# Interface substitutions in an antibody Fv against a bacterial DUF2294 family protein

Charged groups are costly to remove from water unless a binding partner replaces the interactions they lose. The site on this target, a bacterial DUF2294 family protein, posed that problem with both signs of charge: it combined lysines on a helix with acidic strand and loop residues, interspersed with aliphatic side chains.

Target sequence: MSFYTVIKTQLKNKKYLIAALAELKKRGEITNYVQQKNKIEVDRDGDLINITTAKTGEQQVEGDNRVVRAFSDRLKQMYALESIKDNLPLDFEIAVENETGGEIQILLKG

Starting Fv: VH: EVQLVQSGAEVKKPGESLKISCKGSGYDFDDDWIGWVRQMPGKGLEWMGMIYLDDSVTRYSPSFQGQVTISADKSITTAYLQWSSLKASDTAMYYCARINNEILTRKMDPWGQGTLVTVSS VL: DIVMTQTPLSSPVTLGQPASISCRSSQSLLGSSGINLLSWLQQRPGQPPRLLIYKASTRESGVPDRFSGSGAGTDFTLKISRVEAEDVGVYYCMQKKKWLYTFGGGTKVEIK

Backbone model:
Amino acid sequence: MSFYTVIKTQLKNKKYLIAALAELKKRGEITNYVQQKNKIEVDRDGDLINITTAKTGEQQVEGDNRVVRAFSDRLKQMYALESIKDNLPLDFEIAVENETGGEIQILLKG
Amino acid sequence: EVQLVQSGAEVKKPGESLKISCKGSGYDFDDDWIGWVRQMPGKGLEWMGMIYLDDSVTRYSPSFQGQVTISADKSITTAYLQWSSLKASDTAMYYCARINNEILTRKMDPWGQGTLVTVSS
Amino acid sequence: DIVMTQTPLSSPVTLGQPASISCRSSQSLLGSSGINLLSWLQQRPGQPPRLLIYKASTRESGVPDRFSGSGAGTDFTLKISRVEAEDVGVYYCMQKKKWLYTFGGGTKVEIK
């Protein structure tokens, strides 16, 4: 039994959203994404996931309940990573980026 | 009309490098992958990998990872397949094909005409 | 990896008679949207492959209606209702659900 599910997120910045999707595509975790006028369509290994924008600017992740929550969690994680990368202090850069147990760990060097 | 035109047949010796091409014409490749398929003499089709022309995101079948390089030049709507050091076992017909990026459709059409690569001493 | 198994390897058919080709996948090709990501290709002698059927049962434009695809999940069939001389060649199924695309081994259709 499956249902169409809408997951509200606190993701607002389109720059980080698109960067996150591009990185997921690069990693092979999604096949592609396509920006439409009112949504972003995501093809995740043959599963359609839609990303829409709420009136207040937050992104909503929509799709089949069996896939959408896991994707939403991964999207939030990658969005956070892109936000961190863009907001590094002057003269800092990422030295090591590891993913262990579903967590992303970043070592910085100055 | 939509076409993929591949570079001509190649006769090479083991150890030589080679870069073959697949050029699209007759449409806008904005949202398409180009895939590469090998067919060894008398054998079936083998998936090698693919590249998205717009951003050059590339994926390789594990059997071909590190064995070939797939690249593209979107300014001339062309994908490439390249070997740094050919082996006799690389003798095969190589096809390119467009994979349209319409969500969940993934039509694999058209196909290029093929490039015969012969590697022998 | 999704393994695709085709049977038979060879299908000699009397002109005008039907042919049926089976394709089995090691994993379901059904997406959550209800679409089976399975294609059928035809390769005539000396020619590149040609798309016949996509999404398991949708005929590509210009493909004669004597070609039909059916099946779902892990079991798929290509049928040719009345084989013609131009249908001689090798037919491949191909899964496109996972990005690591894989082909069946091929079925040679020939006139006996």

Residues were numbered sequentially along each chain, not by an antibody convention. All complexes were modelled, and all binding outcomes were predicted from them rather than measured. Each variant was compared with its parent, the best design at that point.

## Heavy-chain Asp55Ser/Arg59Tyr with light-chain Lys97Asp

Relative to the starting design, heavy-chain Asp55Ser/Arg59Tyr with light-chain Lys97Asp greatly lowered the predicted affinity. In the parent's CDR-H2, Asp55 formed a salt bridge with target Lys25, and Arg59 hydrogen-bonded to the target backbone at Lys25 and Ile30. Light-chain Lys97, in CDR-L3, grazed target Asp45 and Gly46.

The variant could not be placed reliably on the target. Lost polar contacts or a new carboxylate near target Asp45 could have been responsible, but their effects were not separable.

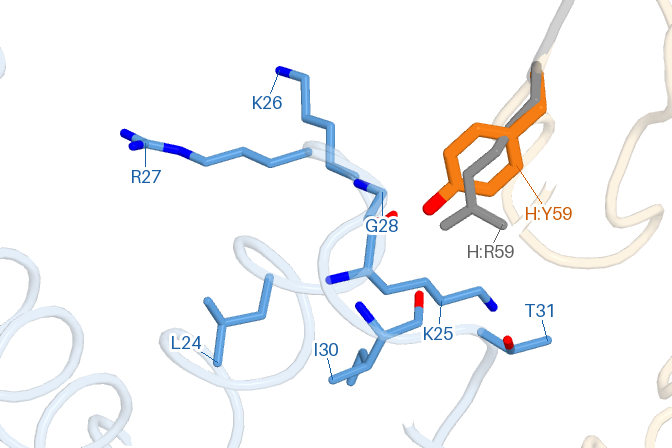
Heavy-chain Arg59Tyr, overlaid on the parent's pose near target Lys25, Ile30 and Thr31, with the old side chain gray, the new one orange and target residues blue. In every panel, a dashed line is a polar contact in that particular model; the discussion ignores those that don't recur across predictions.

## Heavy-chain Arg106Lys

Against the parent, heavy-chain Arg106Lys was predicted to give a better binder. This CDR-H3 arginine had rested against target Thr31, hydrogen-bonded to it and formed a salt bridge with target Asp43. Lysine kept only the salt bridge.

Elsewhere, heavy-chain Ile103 and Leu104 gained packing against target Val42 and Leu48, respectively, and light-chain Lys97 gained a backbone-to-backbone hydrogen bond with target Gly46. Heavy-chain Asn101 lost its hydrogen bond to target Asn32, and light-chain Lys98 its salt bridge with target Asp45. The slimmer cation may have let the loops settle more favorably. The substitution was carried forward.

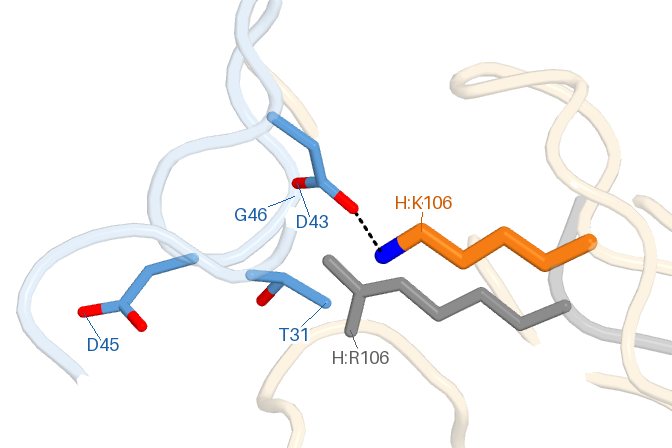
Heavy-chain Arg106Lys with target Thr31, Asp43, Asp45 and Gly46.

## Light-chain Lys97Asn

After light-chain Lys97Asn, modelled binding deteriorated sharply. The parent's lysine lay against target Asp45 while its backbone bonded to target Gly46; the variant had no dependable binding mode. Asparagine can make the same backbone bond, which suggested that lysine's length or charge mattered beside this acidic loop.

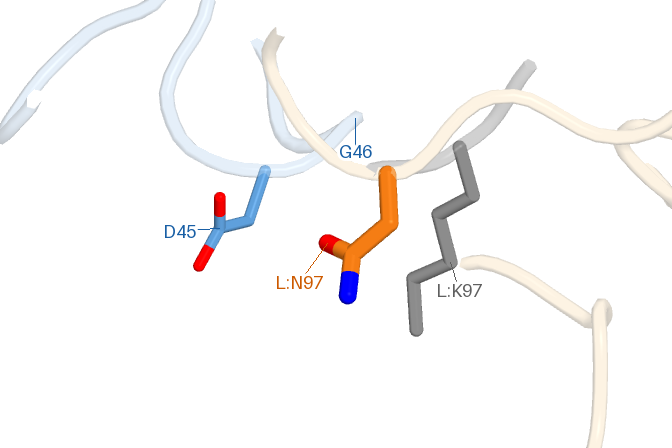
Light-chain Lys97Asn, overlaid on the parent's pose, with target Asp45 and Gly46.

## Heavy-chain Thr105Asn

Heavy-chain Thr105Asn lowered the computed affinity relative to the parent. Neither residue at this CDR-H3 position touched the target consistently, so the contacts did not explain the result.

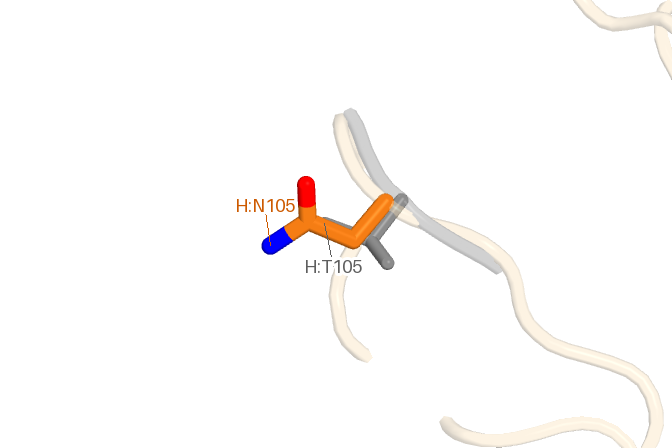
Heavy-chain Thr105Asn, with no target residue near enough to be drawn.

## Heavy-chain Asp55Glu

Heavy-chain Asp55Glu was predicted to leave the Fv a much poorer binder than the parent. Aspartate had paired with target Lys25, whereas the variant's placement was uncertain. Glutamate keeps the charge but adds a methylene group, so this salt bridge may have depended on the carboxylate's exact reach.

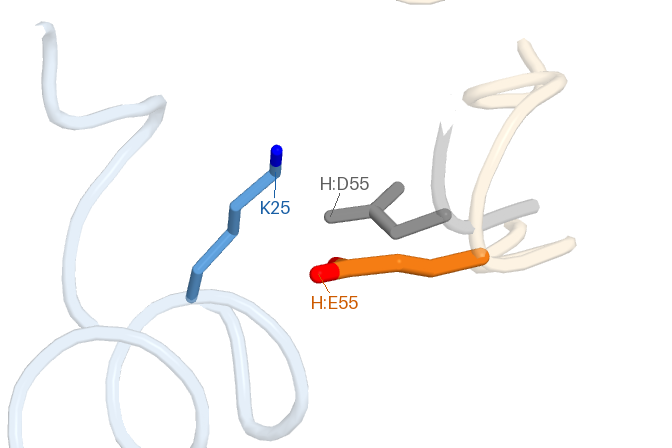
Heavy-chain Asp55Glu with target Lys25.

## Heavy-chain Val57Thr

Following heavy-chain Val57Thr, predicted binding weakened. The CDR-H2 valine had packed against target Lys25 and Lys26, which threonine only skimmed. The two side chains are similar in shape, but threonine exchanges a methyl group for a hydroxyl, probably a poorer match for the lysines' hydrocarbon stems.

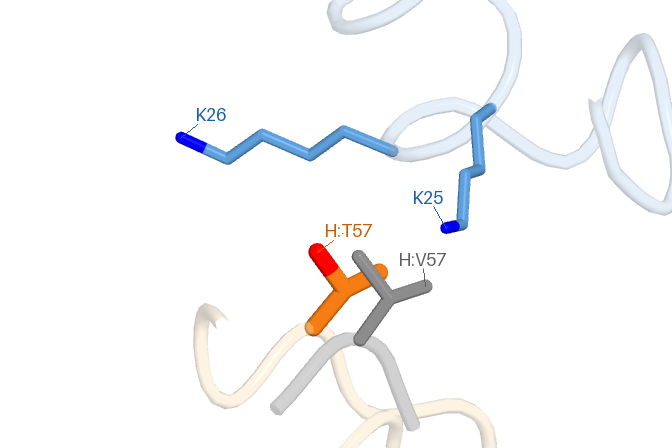
Heavy-chain Val57Thr with target Lys25 and Lys26.

## Light-chain Gly31Lys

With light-chain Gly31Lys, the expected affinity fell far below the parent's. The CDR-L1 glycine had made marginal contact with target Gly46 and Asp47, and no convincing complex emerged for the variant. Although a cation might seem suited to this acidic surface, the position may have lacked room for it or required glycine's backbone freedom.

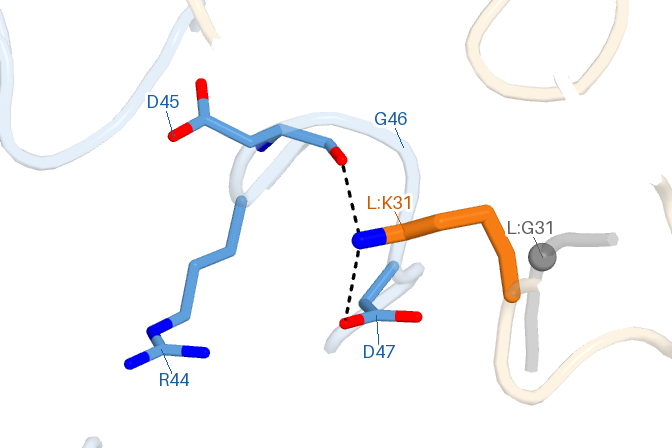
Light-chain Gly31Lys with target Arg44, Asp45, Gly46 and Asp47.

## Light-chain Trp99His

Light-chain Trp99His was predicted to yield a far poorer binder. The CDR-L3 tryptophan had only brushed target Thr31, yet the variant had no well-defined position on the target. So light a contact did not account for the loss; the large indole may instead have supported neighboring binder loops.

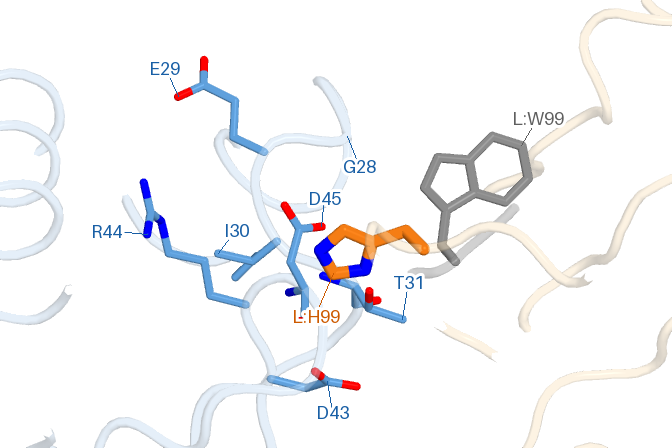
Light-chain Trp99His, overlaid on the parent's pose, with target residues including Thr31, Asp43 and Asp45.

## Heavy-chain Ile103Asn

After heavy-chain Ile103Asn, computed binding deteriorated markedly. The CDR-H3 isoleucine had lain across target strand residues Glu41, Val42, Asp43 and Leu48, and the variant's contacts could not be assigned with confidence. A polar amide was probably a poor replacement for this nonpolar packing, even among acidic residues.

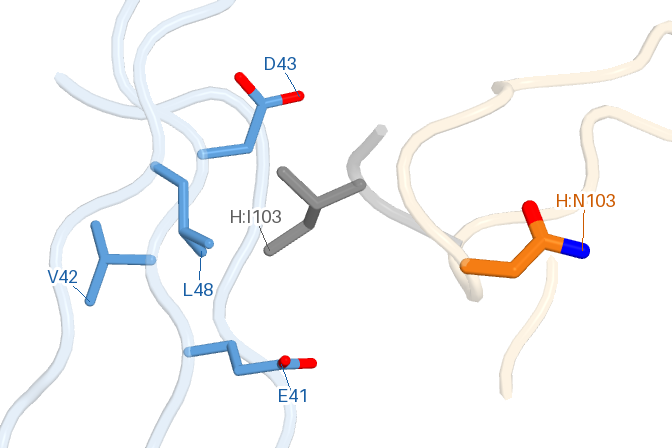
Heavy-chain Ile103Asn, overlaid on the parent's pose, with target Glu41, Val42, Asp43 and Leu48.

## Light-chain Lys97Glu

Relative to the parent, light-chain Lys97Glu greatly reduced the predicted affinity. Lysine had engaged target Asp45 and Gly46, but glutamate gave no trustworthy arrangement. Repulsion from target Asp45 was plausible, although neutral asparagine had also fared badly, making loss of the lysine the simpler shared explanation.

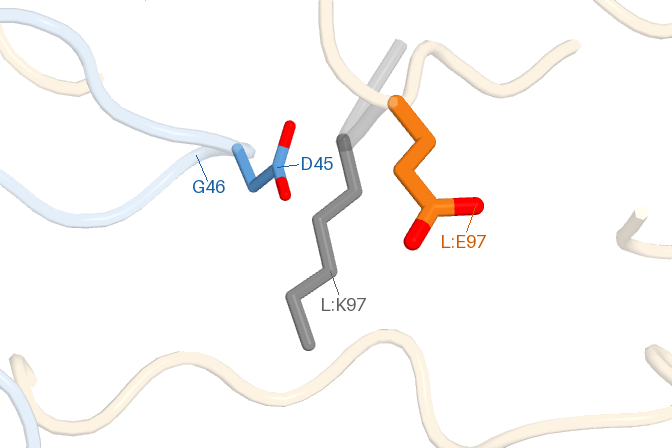
Light-chain Lys97Glu, overlaid on the parent's pose, with target Asp45 and Gly46.

## Heavy-chain Glu102Arg with light-chain Ser33Ile/Leu37Phe

Heavy-chain Glu102Arg with light-chain Ser33Ile/Leu37Phe was predicted to make a poorer binder than the parent. In CDR-H3, arginine just reached target Val34, where glutamate had made no lasting contact. In CDR-L1, isoleucine turned serine's glancing contact with target Leu48 into packing, and phenylalanine sat against target Gly46 as leucine had.

Heavy-chain Arg59 gained contact with target Lys26. Heavy-chain Ile103 gained target Gly46 but lost target Glu41 and Val42, while heavy-chain Leu104 lost target Leu48. Disturbed CDR-H3 packing may have outweighed the gains, though no single substitution could be blamed.

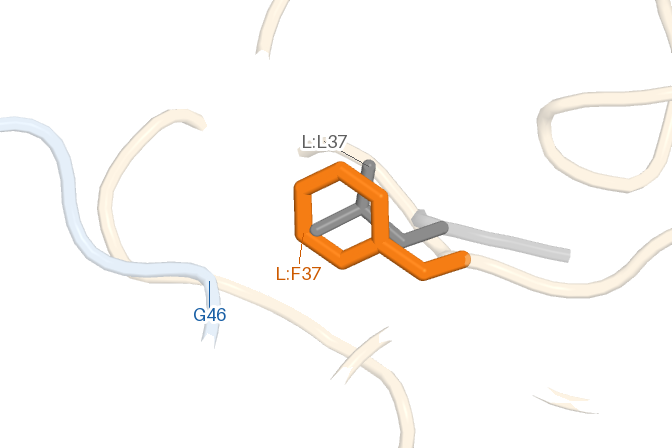
Light-chain Leu37Phe with target Gly46.

## Heavy-chain Asn101Val with light-chain Ser32Thr/Lys97Gly

After heavy-chain Asn101Val with light-chain Ser32Thr/Lys97Gly, modelled binding worsened severely. In the parent, heavy-chain Asn101 in CDR-H3 lightly touched target Asn32 and Val34. Light-chain Ser32 in CDR-L1 nestled against target Asp47 and Asp64, hydrogen-bonding to the former through backbone and side chain.

The variant's binding geometry was unresolved. Threonine's extra methyl group might have crowded the serine site, but removing light-chain Lys97 from beside target Asp45 could have sufficed.

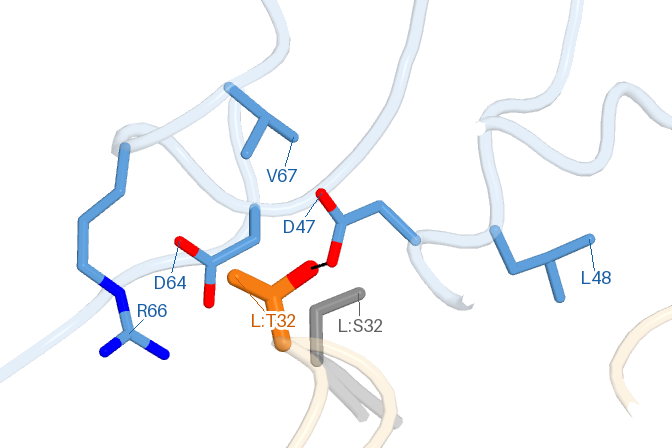
Light-chain Ser32Thr with target residues including Asp47, Leu48 and Asp64.

## Light-chain Lys98Asn

Light-chain Lys98Asn lowered the computed affinity steeply. This CDR-L3 lysine had only fringed target Asp45 in the parent, and the variant could not be positioned with confidence. Direct contact explained little, although longer-range attraction to the acidic loop may have been lost.

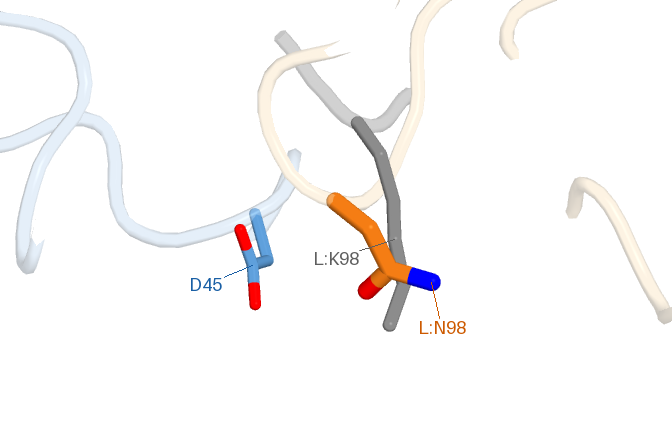
Light-chain Lys98Asn, overlaid on the parent's pose, with target Asp45.

## Heavy-chain Asp28Thr/Tyr52Asp with light-chain Leu37Phe

Against the parent, heavy-chain Asp28Thr/Tyr52Asp with light-chain Leu37Phe was predicted to produce a better binder. Heavy-chain Tyr52, in CDR-H2, had leaned on target Lys25 and Asn32; aspartate stayed against the lysine and added a salt bridge to it. Heavy-chain position 28, in CDR-H1, had no persistent target contact before or after, and light-chain Phe37 preserved the contact with target Gly46.

Heavy-chain Trp33 picked up packing against target Asn32, heavy-chain Arg59 gained a hydrogen bond to the backbone of target Thr31, and heavy-chain Ile103 lost target Leu48. The new salt bridge was a plausible contributor, but no substitution was tested alone. All three were retained.

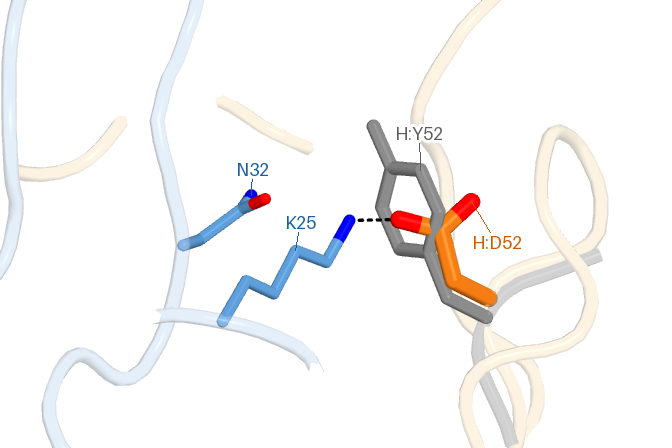
Heavy-chain Tyr52Asp with target Lys25 and Asn32.

## Heavy-chain Asp28Thr/Tyr52Asp/Arg106Lys with light-chain Leu37Phe

The best design overall combined these four substitutions. It was predicted to bind far better than the starting Fv, and its interface was modelled with moderate confidence.

Final Fv: VH: EVQLVQSGAEVKKPGESLKISCKGSGYTFDDDWIGWVRQMPGKGLEWMGMIDLDDSVTRYSPSFQGQVTISADKSITTAYLQWSSLKASDTAMYYCARINNEILTKKMDPWGQGTLVTVSS VL: DIVMTQTPLSSPVTLGQPASISCRSSQSLLGSSGINFLSWLQQRPGQPPRLLIYKASTRESGVPDRFSGSGAGTDFTLKISRVEAEDVGVYYCMQKKKWLYTFGGGTKVEIK

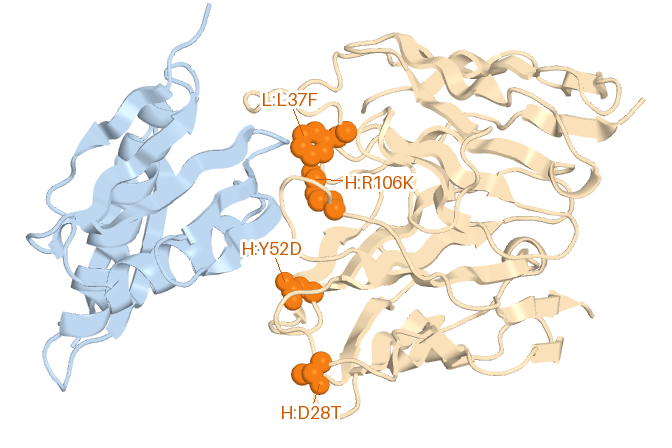
The final complex, with the target pale blue, the binder pale orange and side chains that differ from the start shown as orange spheres.

Around target Lys25, the predictions favored short carboxylates at heavy-chain positions 52 and 55, nonpolar packing from heavy-chain Trp33 and Val57, and hydrogen bonds from heavy-chain Arg59 to the target backbone. On the target strands, they favored aliphatic heavy-chain Ile103 and Leu104, with lysine rather than arginine at heavy-chain position 106 to pair with target Asp43. Along target Asp45 to Asp47, the preferred partners were light-chain Lys97 and Lys98, the small light-chain Gly31 and hydrogen-bonding Ser32, and a hydrophobic residue at light-chain position 37.

The predictions disfavored removing those light-chain lysines, making the aliphatic contacts polar, and enlarging heavy-chain Asp55 or light-chain Gly31. They also argued against assuming that residues with little or no target contact, such as light-chain Trp99 and heavy-chain Thr105, were free to change.